Scientist: A tyrosine sits among hydrophobic and charged side chains on a helical face of our target, a PIN domain-containing protein from Euryarchaeota.

The target sequence is: MKIVLDTNVLHDKEFLKWLKKSPHEPILSAVAYIEYLYHHAKKRGSYEEGKAYVDAFLNVLGIRVYPFDDECAKIVVKNALGRWDFSKNARDYMIGALAVKLNAPLITNNKKDFEWYSKVYTPNEFMKLMKDR

The starting nanobody is: QVQLQESGGGLVQAGGSLRLSCAASGFTSTPDLMGWYRQAPGKEREFVAAINIVRVTYYADSVKGRFTISRDNAKNTVYLQMNSLKPEDTAVYYCAALNFLALDSKDYWGQGTQVTVSS

Structure prediction before any mutation:
């Protein structure tokens, strides 16, 4: 099934090894891609080196990057209205909006930032859920 | 044991060419990413070029158009063709290789090969 990955799970080596052997289709929001690419470009000292690392990493894991479109924008607003945390947590709403659009699980190490969505799992929770199925 | 072995360094006149090779052994599969870095005396290591398993290439701005990276996946070997060499290309050149999930997630490095470009 399609699953959406938060940036913070891309360092979980055991989850990624499990995911590579699984039939699931991992997806990264363009917003999460910005974070991951920026992190590696900064860590490695250049944009070109960071891009080389990130492109190879995503290719090996079969992770596809999906755009942030106007449907995602509408989902962000719909879920953020009535919550005061939008300006502080806009990134989380933007990442989660892709999962809502796709009706897909969102995998993250920080579930409390996504309390507005029901299909949110840690790596360990998702692996256990799929084992029981 | 993962090992990287560089060759092809040396002394060359400005405007000349050199070809570096780096053979990778001990990987359980073809390296996902291979690349070249360089370090001049008193400077930080800097990125030169990288190539991934599907042969997409990346270059530092300072070497674009002069250097060409390539790989032979059957031999797990990466090459760096260095043309139009300048004195500022003088450095120790290091090969690096990475498999994202098959290893301890650290980059593997060769011992380096000296490239010296005289004016």
């Amino acid at each position: 099934m399609k699953i959406v990955l938060d940036t913070n799970v891309l360092h979980d080596k055991e989850f990624l090894k499990w995911l590579k052997k699984s039939p699931h289709e991992p997806i990264l929001s363009a917003v999460a891609y910005i974070e991951y690419l920026y992190h590696h470009a900064k860590k490695r000292g250049s944009y070109e080196e960071g891009k080389a690392y990130v492109d190879a990493f995503l290719n090996v894991l079969g992770i596809r990057v999906y755009p942030f479109d106007d449907e995602c924008a509408k989902i962000v607003v719909k879920n953020a209205l009535g919550r005061w945390d939008f300006s502080k947590n806009a990134r989380d709403y933007m990442i989660g909006a892709l999962a809502v659009k796709l009706n897909a699980p969102l995998i993250t190490n920080n579930k409390k930032d996504f309390e507005w969505y029901s299909k949110v799992y840690t790596p360990n929770e998702f692996m256990k859920l799929m084992k029981d199925r | 044991q993962v090992q990287l072995q560089e060759s092809g360094g040396g002394l060359v006149q400005a405007g000349g060419s050199l070809r570096l090779s780096c053979a990778a052994s001990g990987f359980t599969s073809t390296p996902d990413l291979m690349g070249w870095y360089r370090q001049a005396p008193g400077k930080e290591r800097e990125f030169v070029a990288a190539i991934n398993i599907v042969r997409v290439t990346y270059y530092a701005d300072s070497v674009k158009g002069r250097f060409t990276i390539s790989r032979d996946n059957a031999k797990n070997t990466v090459y760096l063709q260095m043309n139009s060499l300048k004195p500022e290309d003088t450095a120790v050149y290091y090969c690096a290789a990475l498999n994202f999930l098959a290893l301890d997630s650290k980059d593997y490095w060769g011992q380096g090969t000296q490239v010296t470009v005289s004016s």

Numbering runs sequentially along each chain, with no antibody scheme. How do the two meet?

Colleague: The structures and binding effects here are all predicted, not measured. That tyrosine is target Y53, and binder F100 in CDR3 lies against it and its neighbours A56, F57 and V60. CDR1 also touches this patch, while the nanobody's framework meets target E48 and E49.

Scientist: Would you keep an L33V design or drop it?

Colleague: Drop it; predicted binding suffers. L33 in CDR1 rests against target A56, which the shorter valine hardly reaches. Alanine projects so little that the binder probably has to supply the length.

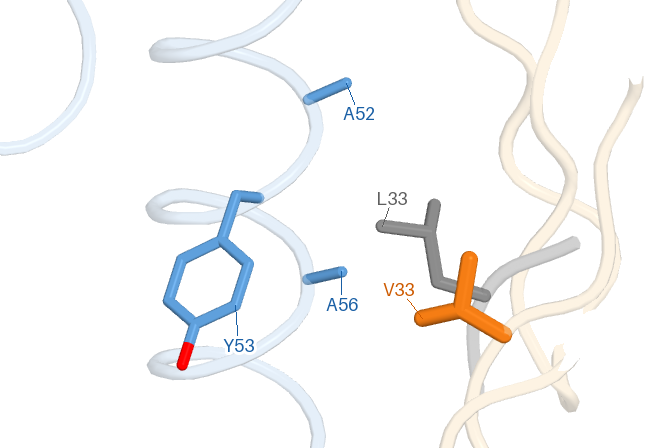
Binder substitution L33V is shown with target A52, Y53 and A56, with the old side chain gray, the new one orange and target residues blue. Throughout, dashed lines are the polar contacts of just the one model drawn; the text counts only contacts that most of the models share.

Scientist: Is binding lost with S105Q?

Colleague: No, it's predicted to be preserved. Serine and glutamine at this CDR3 position both lie against target K13, so the longer polar side chain seems to add nothing. The starting design remains the current lead.

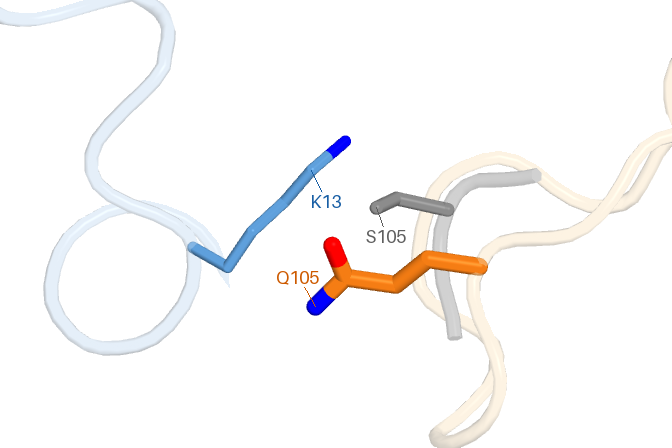
Binder substitution S105Q is shown with target K13.

Scientist: Does an S105P design hold the target more tightly?

Colleague: Seemingly not; its modelled grip stays similar. Proline touches target K13 as serine does, and binder Y58 stops leaning on target D55 at no evident cost. Serine stays.

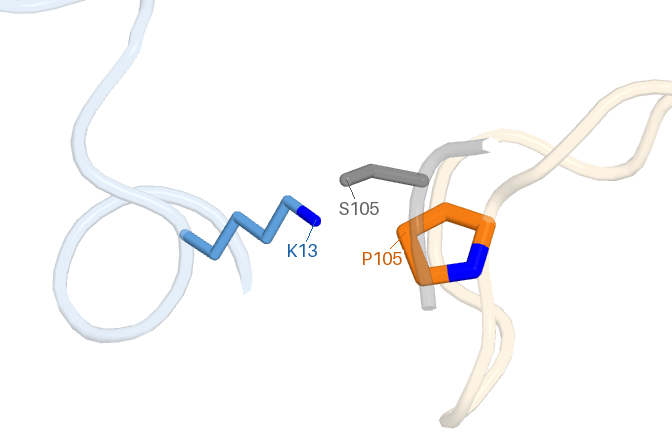
Binder substitution S105P appears beside target K13.

Scientist: Would T28S, V56G and S105P together help or hurt?

Colleague: Neither, really, in the predictions. Binder positions 28 in CDR1 and 56 in CDR2 have no lasting target contact before or after, and proline again meets target K13. None is carried forward.

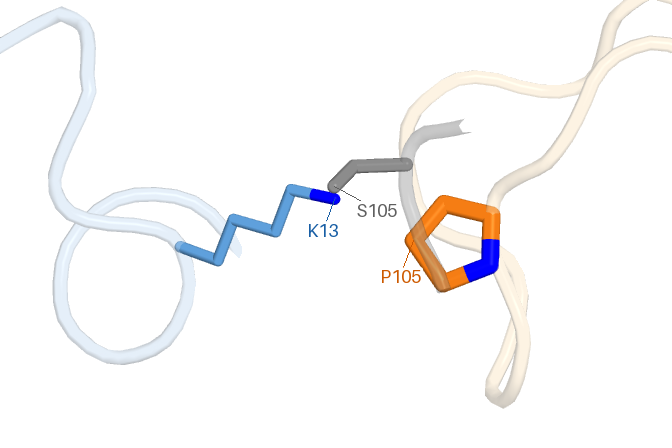
The S105P substitution of this design is shown with target K13.

Scientist: Is L98V one to keep or drop?

Colleague: Either way; computed binding doesn't shift. L98 in CDR3 sits against target Y53, whereas valine only grazes it, and binder Y58 no longer rests on target D55. Leucine's full reach appears dispensable here, though the current lead retains it.

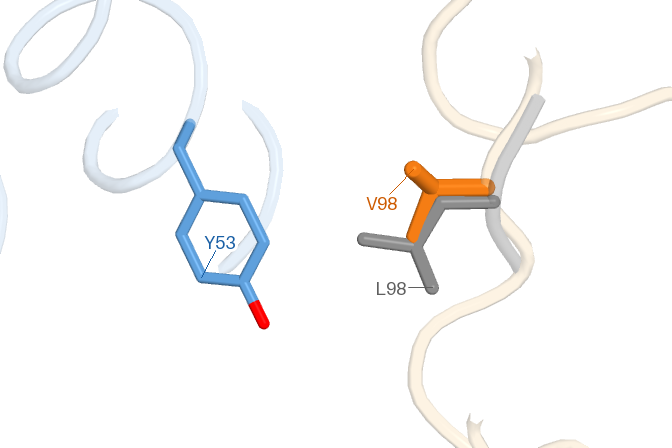
Binder substitution L98V is shown with target Y53.

Scientist: Does Y59F cost any binding?

Colleague: No, it's expected to hold. This CDR2 residue only brushes target E48 with or without its hydroxyl, which may be why removing it matters so little. The current lead is unchanged.

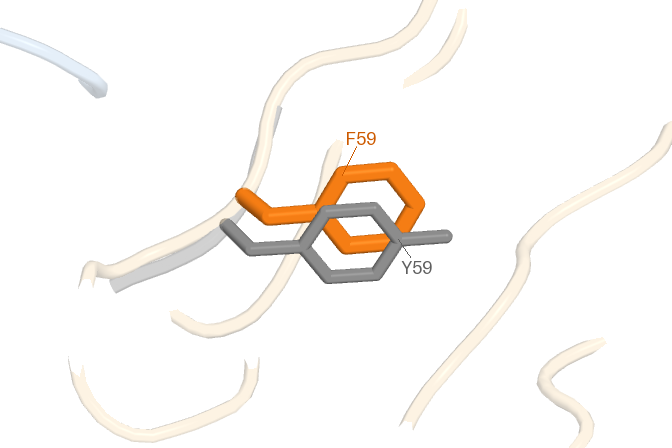
Binder substitution Y59F is shown with no target residue near enough to draw.

Scientist: Does a design with L98F, F100H and S105R grip more tightly?

Colleague: Seemingly not; its predicted grip loosens, so it's set aside. Binder F98 gives up target Y53 and just skims R44. H100 keeps phenylalanine's partners but offers that hydrophobic patch a more polar ring. R105 trades contact with target K13 for a place near target K43, another positive charge. Binder L101 also leaves target K17 and picks up V60. Any of the three substitutions could be responsible.

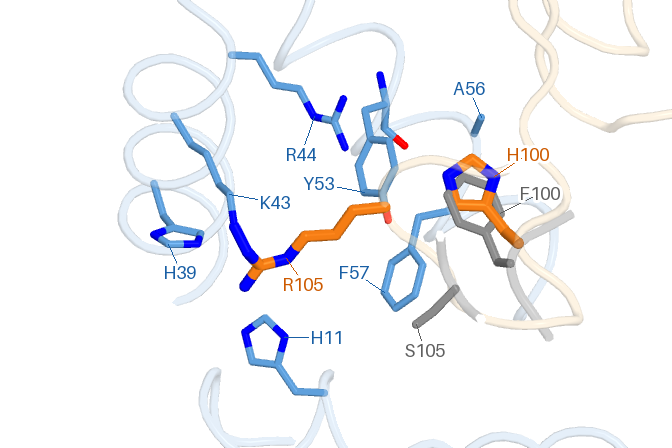
Binder substitutions F100H and S105R appear with target residues including K43, R44, Y53, A56 and F57.

Scientist: Would L103E, D104G and K106R help or hurt the interaction?

Colleague: Help, by prediction, and this design becomes the current lead. CDR3 positions 103 and 104 make no persistent target contact in either form. R106 reaches target K13, which the lysine didn't, although that brings like charges together. The contacts don't clearly explain the gain, and no single substitution can take the credit.

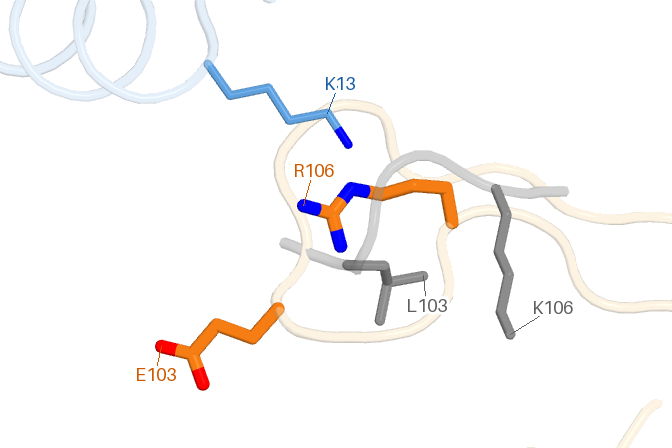
Binder substitutions K106R and L103E are shown with target K13.

Scientist: Would you keep or drop A102D on that background?

Colleague: Either way; predicted binding is about level. Neither alanine nor aspartate at this CDR3 position engages the target steadily, so the added charge apparently finds no partner. Alanine stays.

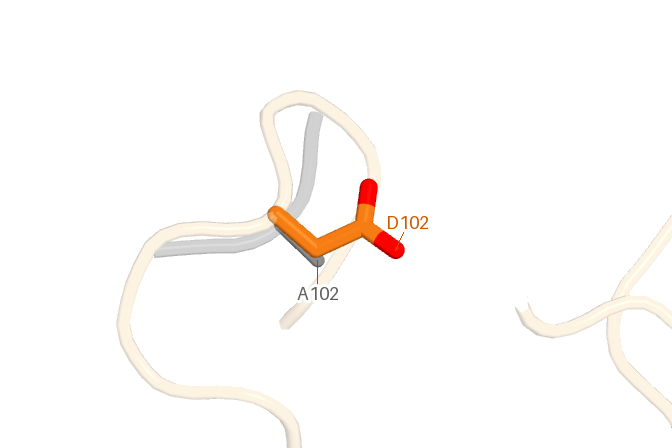
Binder substitution A102D appears with no target residue close enough to draw.

Scientist: Is binding lost with F100Y?

Colleague: Yes, modelled binding declines, so F100 stays. Tyrosine still touches target Y53, A56 and F57, and adds a hydrogen bond to the Y53 backbone, but it loses target V60. Accommodating a hydroxyl in this hydrophobic patch may cost more than the bond repays.

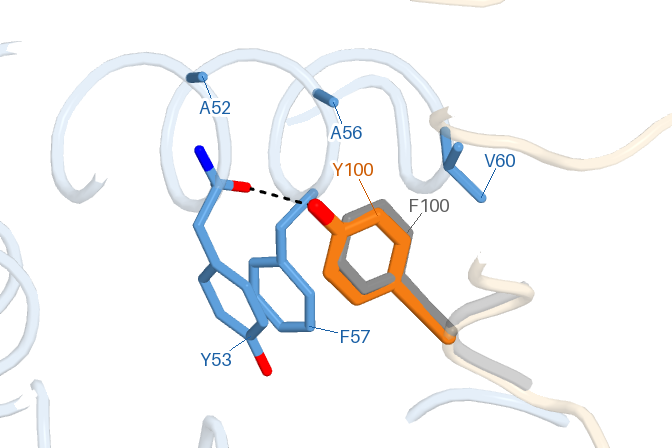
Binder substitution F100Y is shown among target A52, Y53, A56, F57 and V60.

Scientist: Does the N52T design hold on more tightly?

Colleague: Seemingly yes; predicted binding improves, making it the current lead. Asparagine in CDR2 scarcely reaches target A56, while threonine settles against both A56 and V60. Its methyl group plausibly suits those nonpolar side chains.

The surroundings adjust too. Binder F47 gains target A52. Binder Y58 leaves target K51 and swaps its hydrogen bond to the D55 side chain for bonds to the target backbone at D55 and A56. The salt bridge from binder K64 to target E48 disappears.

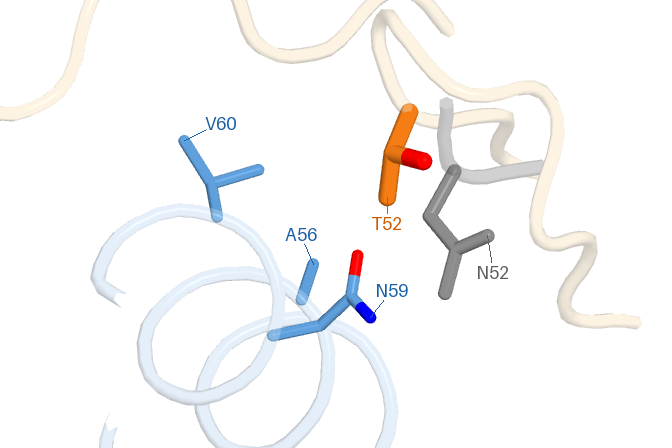
Binder substitution N52T is shown with target A56, N59 and V60.

Scientist: Would D32M help or hurt?

Colleague: Hurt, and badly, according to the predictions, so D32 stays. Both residues at this CDR1 position touch target V60, while binder L101 loses a contact it has with target K13 in the current lead. That hardly explains so large a drop. Aspartate might support the loop's shape, but that's conjecture.

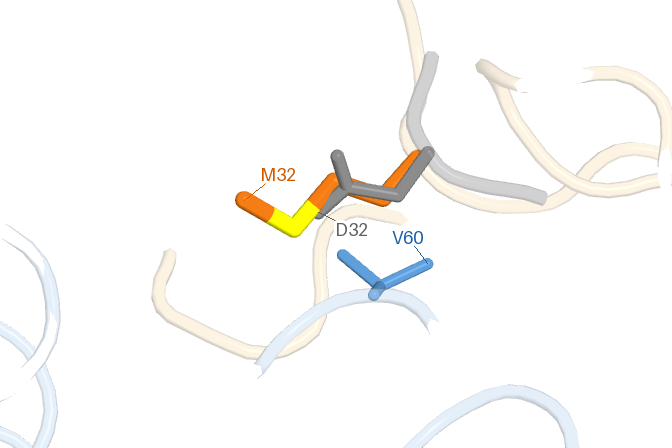
Binder substitution D32M appears beside target V60.

Scientist: And S105P in the current lead: keep it or drop it?

Colleague: Either way; expected binding barely moves. Here binder S105 hydrogen-bonds to target K13, whereas proline makes no stable contact. The bond seems to be worth little, as is common where water can compete. The current lead keeps serine.

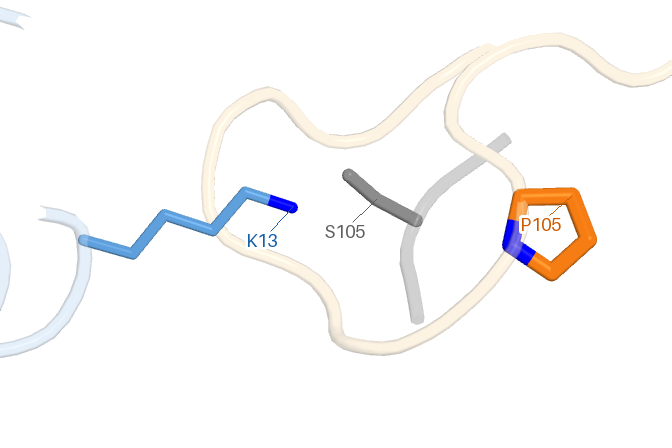
Binder substitution S105P is shown on this background with target K13.

Scientist: Is any binding lost with V54N?

Colleague: No, the prediction is a gain, and this becomes the current lead. Valine in CDR2 only grazes target N59, but asparagine hydrogen-bonds to it. An amide can both donate and accept such bonds, which probably makes it a better match for another amide. Elsewhere, binder L98 regains target Y53, and binder S105 loses its bond to target K13.

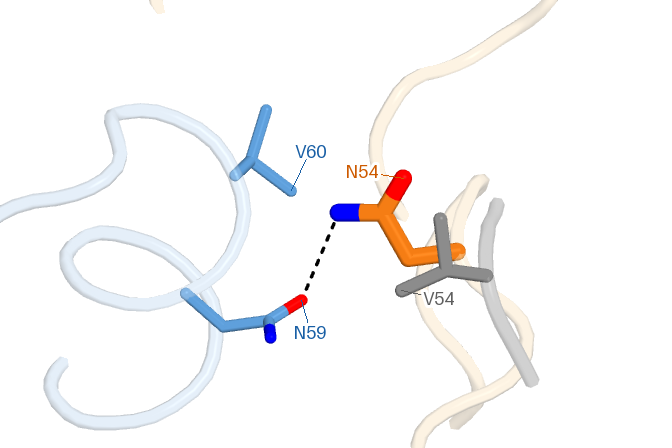
Binder substitution V54N is shown with target N59 and V60.

Scientist: Does an F100P design hold the target more firmly?

Colleague: Seemingly not; its computed grip loosens sharply, and F100 stays. Of the target's Y53, A56, F57 and V60, proline retains only F57. Binder F47, N54 and L101 also lose contacts with target E48, N59 and K13, respectively. A new backbone hydrogen bond from P100 to target K13 and a salt bridge from binder D32 to target K20 don't compensate. Proline likely leaves the patch poorly covered and may distort CDR3.

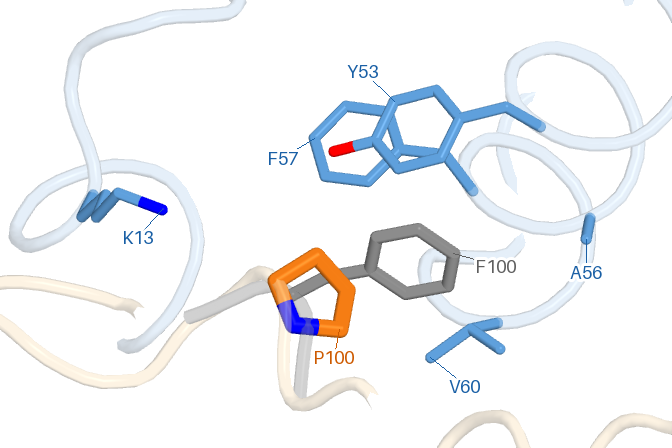
Binder substitution F100P appears with target K13, Y53, A56, F57 and V60.

Scientist: Would T52S, L101D and D107E together help or hurt?

Colleague: Hurt; predicted binding falls steeply. In the current lead, T52 touches target A56 and V60 and hydrogen-bonds to N59. L101 nestles among target K13, L16, K17 and L61, and D107 forms a salt bridge with target R44. None of the replacements holds a steady contact, and the nanobody shifts on the target, rearranging the contacts of binder L33, F47, V56 and Y58.

Aspartate seems ill suited to a spot lined by leucines and lysine stems, but serine's missing methyl or glutamate's extra length could also matter. Their effects can't be separated.

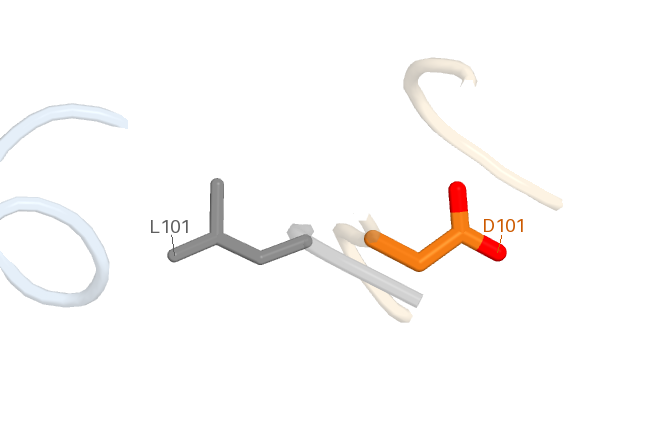
Binder substitution L101D is shown with the old binder laid onto the new pose and no target residue near enough to draw.

Scientist: Which design ranks highest overall?

Colleague: The one carrying N52T, V54N, L103E, D104G and K106R. It's predicted to bind far better than the start, and its interface is modelled with confidence.

Its sequence is: QVQLQESGGGLVQAGGSLRLSCAASGFTSTPDLMGWYRQAPGKEREFVAAITINRVTYYADSVKGRFTISRDNAKNTVYLQMNSLKPEDTAVYYCAALNFLAEGSRDYWGQGTQVTVSS

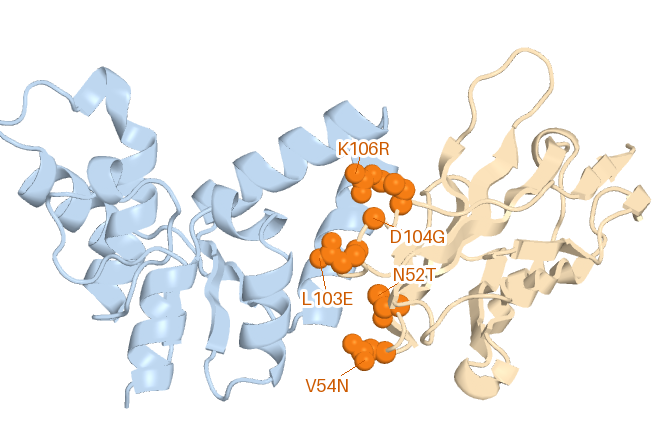
The whole final complex is shown with the target pale blue, the binder pale orange and side chains that differ from the start as orange spheres.

Scientist: So what does this target want from a binder?

Colleague: The predictions favor a nonpolar aromatic ring at binder position 100, covering target Y53, A56, F57 and V60. Around it, they favor leucine's reach at 33 toward target A56, a compact threonine at 52 against target A56 and V60, and an amide at 54 to pair with target N59. Aspartate is strongly preferred to methionine at binder 32, and E103, G104 and R106 are favored as a set, in both cases for unclear reasons.

Binder L101, beside target L16 and L61, and D107, paired with target R44, look worth keeping, though neither is varied alone. The modelled interface also uses framework Y37, R45 and F47 around target E48 and E49, and binder Y58 along target A52, D55 and A56. Binder positions 59, 98, 102 and 105 tolerate the single substitutions considered.

The predictions argue against a more polar ring or a proline at 100, shortening 33, and changes that give up the contacts of 52, 101 and 107 together.